Q: One residue stands out on this target: a loop glutamate that the starting binder holds with an arginine. The target is the Transposase IS200-like domain-containing protein from Eubacteriales, and the binder is a nanobody. Here are both sequences, numbered straight along each chain.
Target: MPRKNRRESGTEVYHVIARGNNKEKIFEKNSDKIAFLNILKKRQADYLTEIYAYCVMSNHIHIMMKAKYDILPRFMQRINSTYAEYYNAKYDRTGHVFQGRYYSDCVESEEYYWCCLRYIHNNPVKINLAAHPFDYEFSSAAEYYAETAELIDEGSYNMLRTRFPNPEDFWGFHRLFEEKSFLDTVEDERLHNYERVRILVQKYMFEKQIEDIQIVLTVRKIRREFFVTCMQDTGLSERKIENILKTECKGVRPLHSIFVERT
Starting binder: QVQLVESGGGLVQPGGSLRLSCAASGFIFRKAPFYWVRQAPGKGPEWLSHMLPGGGTTKYTDSVKGRFTISRDNAKNTLYLQMNSLKPDDTAVYYCVARETLYSLEEYWGQGTQVTVSS

Computed backbone of the complex, before any changes:
Amino acid sequence: MPRKNRRESGTEVYHVIARGNNKEKIFEKNSDKIAFLNILKKRQADYLTEIYAYCVMSNHIHIMMKAKYDILPRFMQRINSTYAEYYNAKYDRTGHVFQGRYYSDCVESEEYYWCCLRYIHNNPVKINLAAHPFDYEFSSAAEYYAETAELIDEGSYNMLRTRFPNPEDFWGFHRLFEEKSFLDTVEDERLHNYERVRILVQKYMFEKQIEDIQIVLTVRKIRREFFVTCMQDTGLSERKIENILKTECKGVRPLHSIFVERT
Amino acid sequence: QVQLVESGGGLVQPGGSLRLSCAASGFIFRKAPFYWVRQAPGKGPEWLSHMLPGGGTTKYTDSVKGRFTISRDNAKNTLYLQMNSLKPDDTAVYYCVARETLYSLEEYWGQGTQVTVSS
């Protein structure tokens, strides 16, 4: 069976996306995102790859990285399989966690590099998980801002300081409208709606001391109060919110924990 | 040995202000994400605010947004919560919580400091 060959980048820099099967959530808790980032950090050293940007969303990941053409597939297979073993063991599952092949695109200019970095960092903002990219702790935006040098390649900080000698310009750069087209497409809008509604219902359940999401769906006064708020915040229809709650928020718990149990 | 010690709690009248402090030791302060959490009698813990490394990234729960301000002083290894326009509903034990880095799973909690808002 012939496979579509990925284009080799002249700079060895790629924008990479890996997604869950059937666009399902593959990072259930914040601790799962941290587990993935630790796998990424360890395997970066093993394969001598350089990470320039990343973002871990509930059902997919973005990475901008430098790797030799023949190394990139092996690196991605290793991190995905290591994470799949972790996830399956934790949630008592078998089978694949990630959808088939990862997607990649070449990063072959400095202009595209910075626009791609901004795009990756703004994924949480697009779904209102954060007001600014620096507010999302599972992306490289927070690491760049703090200059902590945990996962991001040290040379990238030198590039940052050269391009943005004034740190306020880097902050403002993330607010600019994105005019370039990237790999991540229409499917991300649907996922973003799922995440927005889930966060809202978890906060509502916590504030109202509701432990069972069925109460939000079935008790008339509670349902009306939540749906009015959710429709105002998201712009989604009542029918669309109900479908998301029934399909994507099954068994959802209130937002109690500051880290380990947050989604 | 990680250690977080809260101070600055007490009794205050409605509309008043308090500043909580959290002195931290046993880890590299500037690399740590920090959180303020409160627990009112008979309720579960409520996440109030967090500050990611670098000091510029803050997030607040709706019930305190606009009234509370999280800040840090990296030179003094101290996290702060400035609480203004206090209400009786703000009565709780307030905890400072930290993770050592963005990649650490373990949460370290202080002993907490009591804040009581009443006339």
């Amino acid at each position: 069976m012939p496979r579509k060959n990925r284009r080799e980048s002249g700079t060895e820099v790629y924008h990479v996306i890996a997604r869950g099967n059937n666009k399902e959530k593959i990072f259930e808790k914040n601790s799962d995102k941290i587990a993935f980032l630790n796998i990424l950090k360890k395997r970066q050293a093993d394969y001598l790859t350089e990470i320039y940007a990343y973002c871990v969303m509930s059902n997919h990941i973005h990475i901008m990285m430098k790797a030799k053409y023949d190394i990139l597939p092996r690196f991605m297979q290793r991190i995905n399989s290591t994470y799949a073993e972790y996830y399956n063991a934790k949630y008592d599952r078998t089978g694949h966690v990630f959808q088939g092949r990862y997607y990649s695109d070449c990063v072959e200019s400095e202009e595209y590099y910075w626009c791609c970095l901004r795009y990756i960092h703004n994924n949480p903002v697009k779904i209102n998980l954060a007001a600014h990219p620096f507010d999302y702790e599972f992306s490289s935006a927070a690491e760049y801002y703090a200059e902590t040098a945990e996962l991001i390649d040290e040379g990238s900080y030198n590039m940052l300081r050269t391009r943005f000698p004034n740190p306020e310009d880097f902050w403002g750069f993330h607010r600019l409208f994105e005019e370039k087209s990237f790999l991540d497409t229409v499917e991300d809008e649907r996922l973003h709606n799922y995440e927005r509604v889930r966060i809202l219902v978890q906060k509502y359940m916590f504030e109202k001391q509701i432990e069972d999401i069925q109460i939000v769906l079935t008790v008339r006064k509670i349902r009306r109060e939540f749906f009015v708020t959710c429709m105002q915040d998201t712009g989604l229809s009542e029918r669309k919110i109900e479908n998301i709650l029934k399909t994507e928020c099954k068994g959802v718990r209130p937002l109690h924990s500051i880290f380990v149990e947050r989604t | 040995q990680v250690q977080l010690v809260e101070s600055g709690g007490g009794l205050v009248q409605p509309g008043g202000s308090l500043r909580l402090s959290c002195a931290a030791s046993g880890f590299i302060f500037r690399k740590a994400p920090f959180y303020w959490v409160r627990q009112a009698p008979g309720k579960g813990p409520e996440w109030l605010s967090h500050m990611l490394p670098g000091g510029g990234t803050t997030k607040y729960t709706d019930s305190v947004k606009g009234r509370f301000t999280i800040s840090r002083d990296n030179a003094k290894n101290t996290l702060y919560l400035q609480m203004n326009s206090l209400k009786p509903d703000d009565t709780a034990v307030y905890y400072c919580v930290a993770r050592e880095t963005l990649y650490s799973l373990e949460e370290y909690w202080g002993q907490g400091t009591q804040v009581t808002v009443s006339s």
Which residues are these, and what surrounds them?

A: The glutamate is the target's E137, and the binder's R99, in CDR3, forms a salt bridge with it. Y35 in CDR1 also hydrogen-bonds to E137. Elsewhere in CDR3, Y103 lies against the target's L37, E150 and L151, and L105 meets S31 and I34 on a helix. In CDR1, K31 pairs with E150. In CDR2, T57 hydrogen-bonds to the backbone of F134. Structures and binding effects alike are computed by models, not measured.

Q: Take K31Y and Y103D together. What happens?

A: The modelled interaction gets weaker, so the starting design remains the current lead. K31 had a salt bridge with E150, while Y103 combined contacts with L37, E150 and L151 with hydrogen bonds to Y54 and E143. The model gives no trustworthy placement for the variant. A likely reason is charge: D103 would bring a negative group near E143 and E150, just as K31Y removes a positive one.

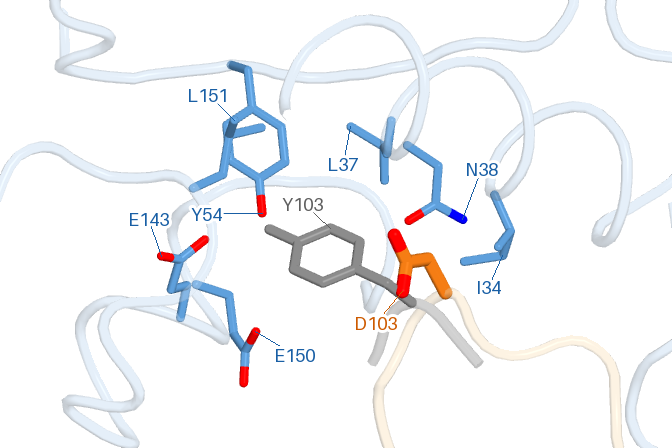
Y103D laid onto the earlier design's pose, with the old side chain gray, the new one orange and target residues including L37, N38, E143 and E150 blue. Each close-up shows one of several predicted models, with close polar atoms joined by dashes; the discussion ignores those that don't recur across predictions.

Q: Next, P53V in CDR2 with R99F in CDR3?

A: This pair is predicted to be harmful, and the lead stays put. P53 made only light contact with the target around A146 and T148, whereas R99 held E137 through a salt bridge. No reliable pose shows what replaces them. Phenylalanine has no charge to offer E137, which probably matters, though the two mutations aren't separated.

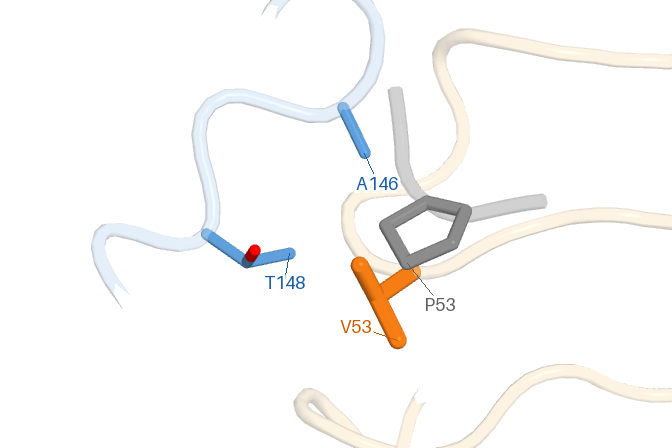
P53V beside the target's A146 and T148.

Q: What about T57V with L105T?

A: Predicted to be neutral: the variant comes out about level with the lead, which is kept. V57 loses the hydrogen bond to F134's backbone and only grazes D135. T105 still meets I34 but no longer S31. Y35 also lets go of E137, while R30 gains a hydrogen bond to the backbone of A146. Perhaps these gains and losses roughly cancel.

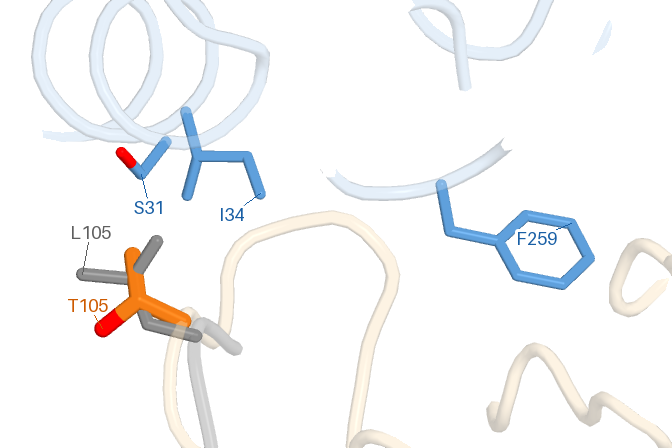
L105T near the target's S31, I34 and F259.

Q: Now G56Y in CDR2 and T101G in CDR3?

A: The modelled interaction gets stronger, and this variant becomes the current lead. G56 had little to offer Y145; Y56 spreads over H132, F134, Y145 and W171 and hydrogen-bonds to W171. G101 touches E150 as lightly as T101 did. K31 trades its salt bridge with E150 for a hydrogen bond to T148's backbone. The new aromatic surface at 56 is the likelier source of the gain, but T101G was never tested apart from it.

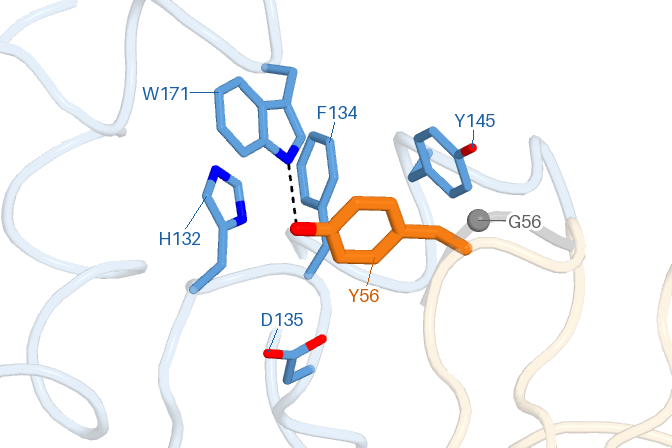
G56Y among the target's H132, F134, Y145 and W171.

Q: On that lead, G101N and Y103K?

A: This is expected to be a much weaker binder, so the lead is unchanged. G101 contributed little contact, but Y103 was lying against L37, N38, E150 and L151. The variant's pose can't be trusted. Lysine could in principle meet E150, yet its charge probably suits the greasy neighbours L37 and L151 poorly.

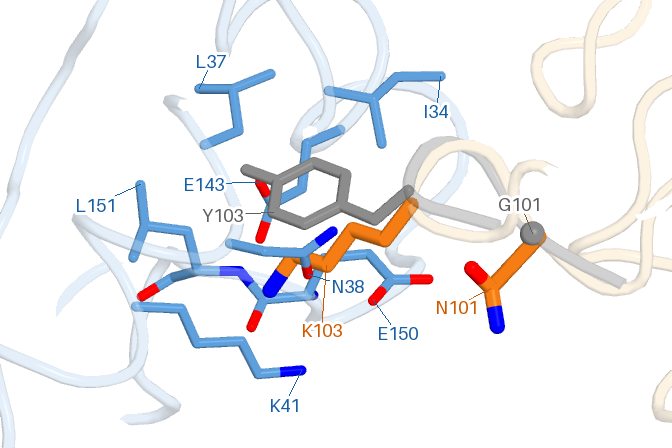
Y103K and G101N laid onto the earlier design's pose, near the target's L37, N38, K41, E150 and L151.

Q: And K31M with Y56H?

A: Predicted to be strongly deleterious; neither mutation is carried forward. K31 was hydrogen-bonding to T148's backbone, and Y56 was covering F134, Y145 and W171. The model offers no dependable replacement contacts. Methionine can't supply K31's hydrogen bond, and histidine has a smaller ring than tyrosine, so either change could contribute.

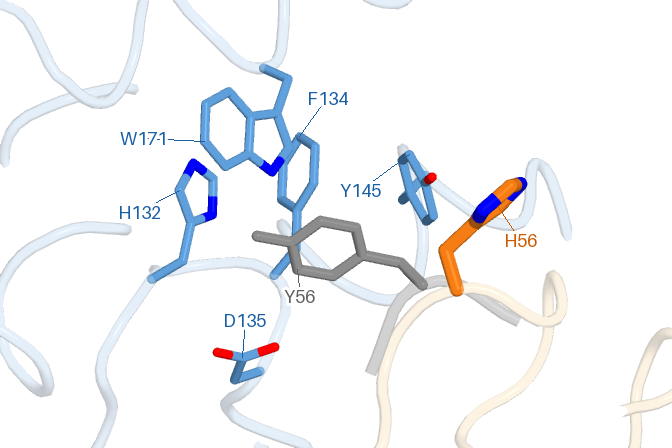
Y56H near the target's H132, F134, Y145 and W171.

Q: How do R99Y and S104K fare, both in CDR3?

A: Badly: the pair is predicted to be highly damaging, and the lead holds. R99 formed the salt bridge with E137, while S104 sat only lightly against I34. The pose is again unreliable. Tyrosine is aromatic and polar but lacks arginine's positive charge, a plausible cost opposite E137.

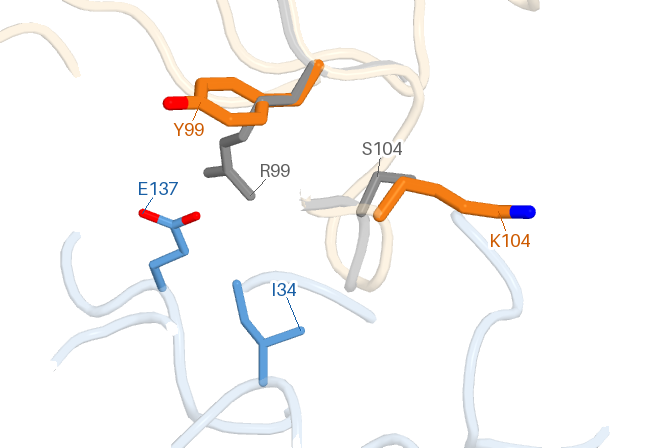
R99Y and S104K laid onto the earlier design's pose, near the target's I34 and E137.

Q: Then P33V in CDR1 and H50R in CDR2?

A: Together they are predicted to be advantageous, giving a new lead. P33 had no steady contact, and V33 only brushes E137. H50 lay lightly by E137; R50 forms a salt bridge with it, hydrogen-bonds to D135's backbone and rests on F259. The whole pose shifts as well, with L102 now against E143 and E107 paired with R262. A full positive charge facing E137 probably helps, but the shift and the shared trial blur the credit.

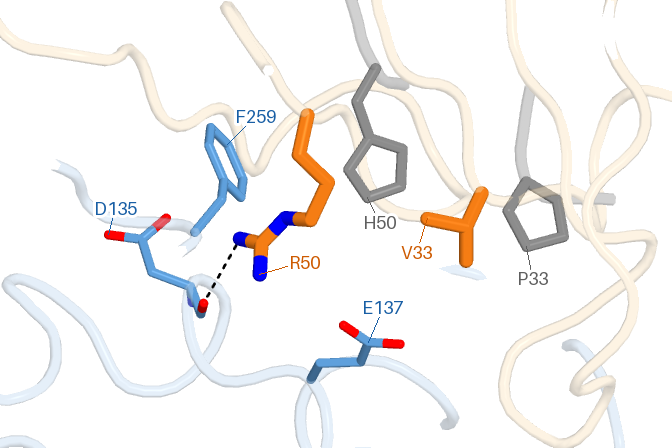
H50R and P33V near the target's D135, E137 and F259.

Q: With that lead, what do R50L and Y103D do?

A: The modelled interaction gets far weaker, and the lead is retained. R50 had its salt bridge with E137; Y103 had L37, K41, E150 and L151, plus hydrogen bonds to Y54 and E143. No trusted pose emerges. Leucine gives up the charge facing E137, and aspartate adds a negative one near E150, so both changes look unfavourable on charge.

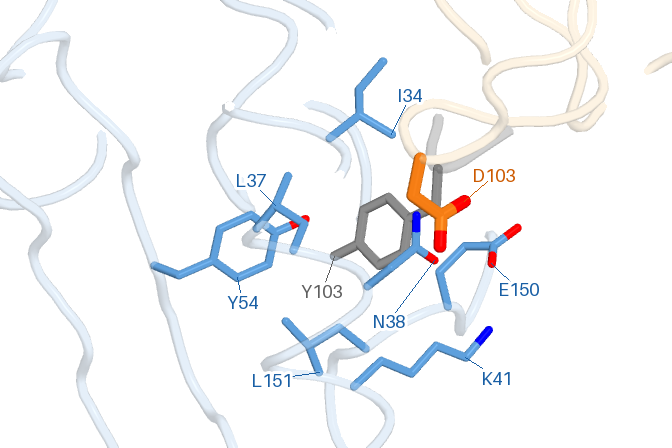
Y103D laid onto the earlier design's pose, near the target's L37, N38, K41, Y54 and E150.

Q: Y35R and L52G, then?

A: Predicted to be severely harmful, so both are dropped. In the lead, Y35 touches F259 and hydrogen-bonds to R262, while L52 leans on E137. The variant's contacts are not dependable. R35 would put like charges together near R262, and glycine removes L52's side chain altogether.

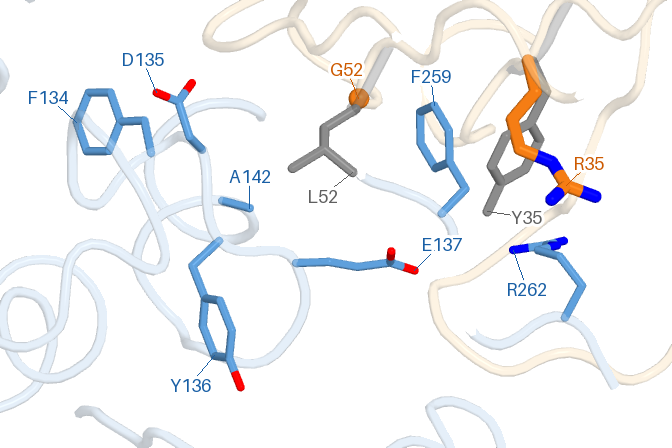
L52G and Y35R laid onto the earlier design's pose, near the target's D135, E137, F259 and R262.

Q: What if T57R is combined with L105T?

A: It is expected to be a far weaker binder, and the lead stands. R57 reaches D135 and W171 but loses T57's hydrogen bond to F134's backbone. T105 keeps both S31 and I34. These contacts don't explain so large a drop: T57V lost the same hydrogen bond at no clear cost. L105T was in that neutral pair too, so suspicion leans toward T57R, without proof.

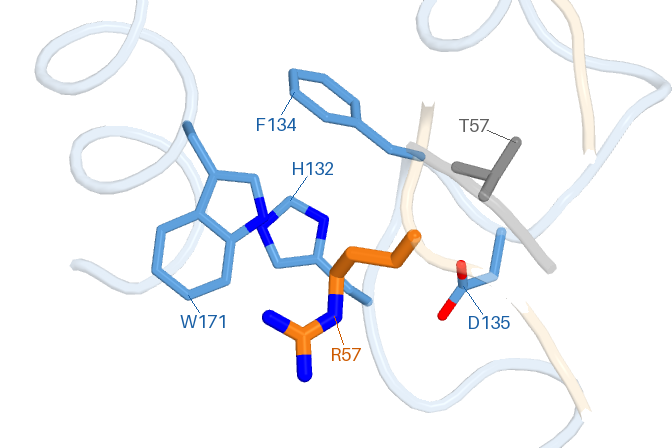
T57R near the target's H132, F134, D135 and W171.

Q: L102A with Y103Q, side by side in CDR3?

A: Predicted to be very damaging; the lead doesn't change. L102 was resting on A142 and E143, and Y103 on L37, K41, E150 and L151. No firm pose replaces them. Alanine offers less surface than leucine, and glutamine swaps an aromatic ring for a polar chain beside L37, so both may cost contact.

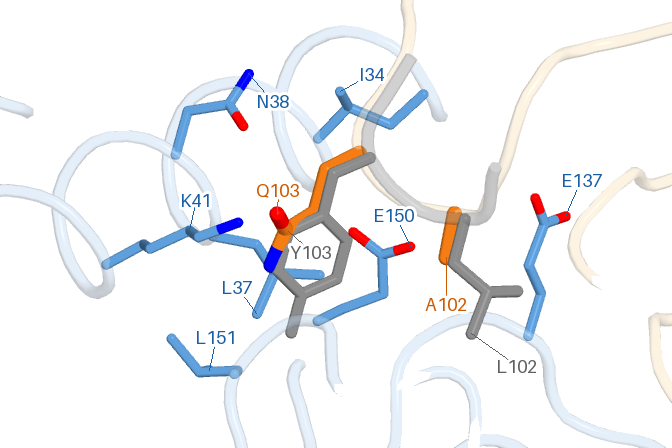
Y103Q and L102A near the target's L37, N38, K41, E137 and E150.

Q: And Y35W with R99N?

A: The modelled interaction gets much weaker, leaving the lead in place. Y35 was meeting F259 and R262, and R99 was paired with E137. The model can't place the variant with confidence. Asparagine is polar but uncharged, so the lost salt bridge is a reasonable suspect; the effect of tryptophan at 35 can't be separated from it.

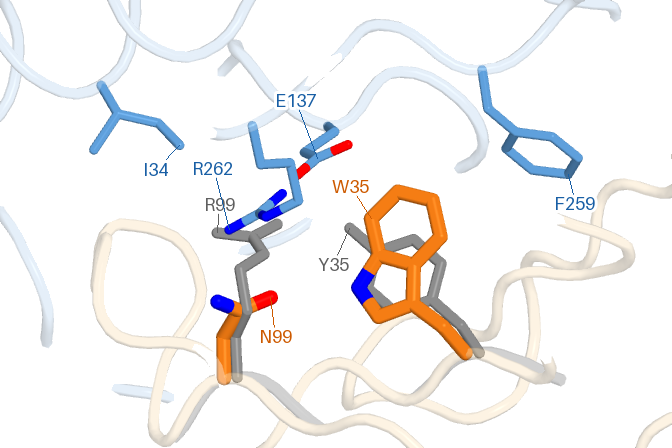
Y35W and R99N near the target's E137, F259 and R262.

Q: Consider R30N in CDR1 and R50I in CDR2.

A: This pair is predicted to be strongly deleterious, and the lead is kept. R30 loses its hydrogen bond to A146's backbone, and N30 finds no steady contact. I50 gives up the salt bridge with E137, staying only loosely near E137 and F259. The missing positive charge at 50 is a likely factor, alongside the loss at 30.

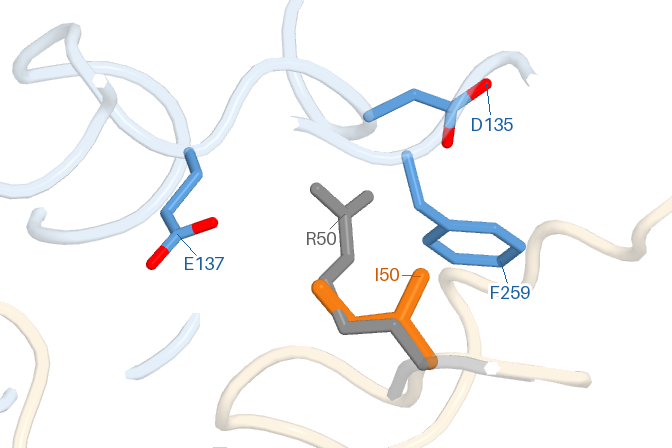
R50I near the target's D135, E137 and F259.

Q: Y56L and Y103I: two tyrosines exchanged for aliphatic residues?

A: This variant is expected to be a stronger binder and becomes the current lead. L56 keeps Y145 but gives up F134 and W171. I103 keeps L37, K41 and E150 but loses L151 and the hydrogen bonds to Y54 and E143. Its backbone still bonds to N38 and now to E150 as well, as does the backbone of L102. A greasy side chain probably suits L37, though the contact list alone, with its losses, doesn't fully account for the gain.

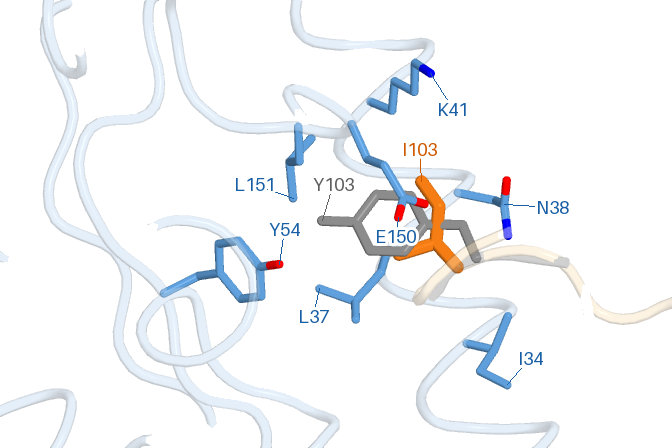
Y103I near the target's L37, N38, K41, Y54 and E150.

Q: Finally, R50K with I103L?

A: Predicted to be beneficial, and it takes over as the lead. K50 keeps the salt bridge with E137 but drops its contacts with D135. L103 stays on L37, K41 and E150 and adds N38, keeping the backbone hydrogen bond there while losing the one to E150. Both swaps preserve the character of the side chain, charged at 50 and greasy at 103; which one helps more is unresolved.

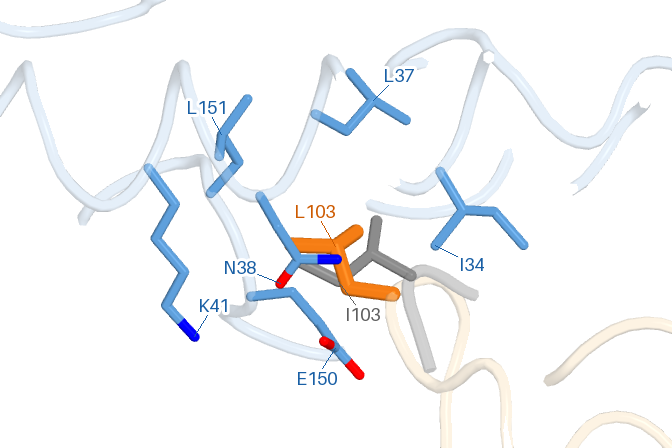
I103L near the target's L37, N38, K41, E150 and L151.

Q: So which design ends up on top?

A: That last variant is the overall best, and it is predicted to bind far better than the start. It carries P33V, H50K, G56L, T101G and Y103L.
Final binder: QVQLVESGGGLVQPGGSLRLSCAASGFIFRKAVFYWVRQAPGKGPEWLSKMLPGGLTTKYTDSVKGRFTISRDNAKNTLYLQMNSLKPDDTAVYYCVAREGLLSLEEYWGQGTQVTVSS

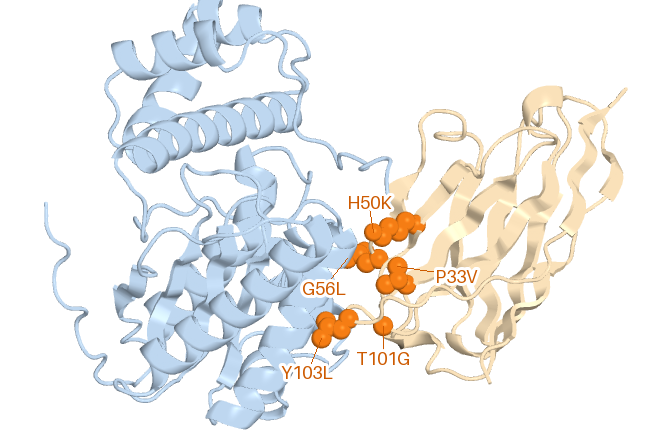
The whole final complex, with the target pale blue, the binder pale orange and the side chains that differ from the start as orange spheres.

Q: What does this target want from a binder?

A: The predictions favor positive charge opposite E137, from arginine at 99 and lysine or arginine at 50. Every uncharged replacement for either arginine fell in rank, though always alongside another mutation.

Position 103 favors a greasy side chain against L37, with leucine the latest improvement. Aspartate, lysine and glutamine there all appeared in losing pairs, so charged or strongly polar groups are best avoided.

At 56, tyrosine and then leucine came in with gains, which suggests a sizeable side chain by Y145 and W171; histidine appeared in a losing pair. Keep R30 and K31, which hydrogen-bond to the backbones of A146 and T148, and L52 and L102, which supply greasy contact. Their replacements all did worse, but never alone.

Threonine at 57 bonds to F134's backbone. Valine looked tolerable there, while arginine is a risk. Leucine at 105 suits S31 and I34, though threonine may be tolerated. The roles of 33 and 101 remain open, since their changes arrived with more conspicuous ones.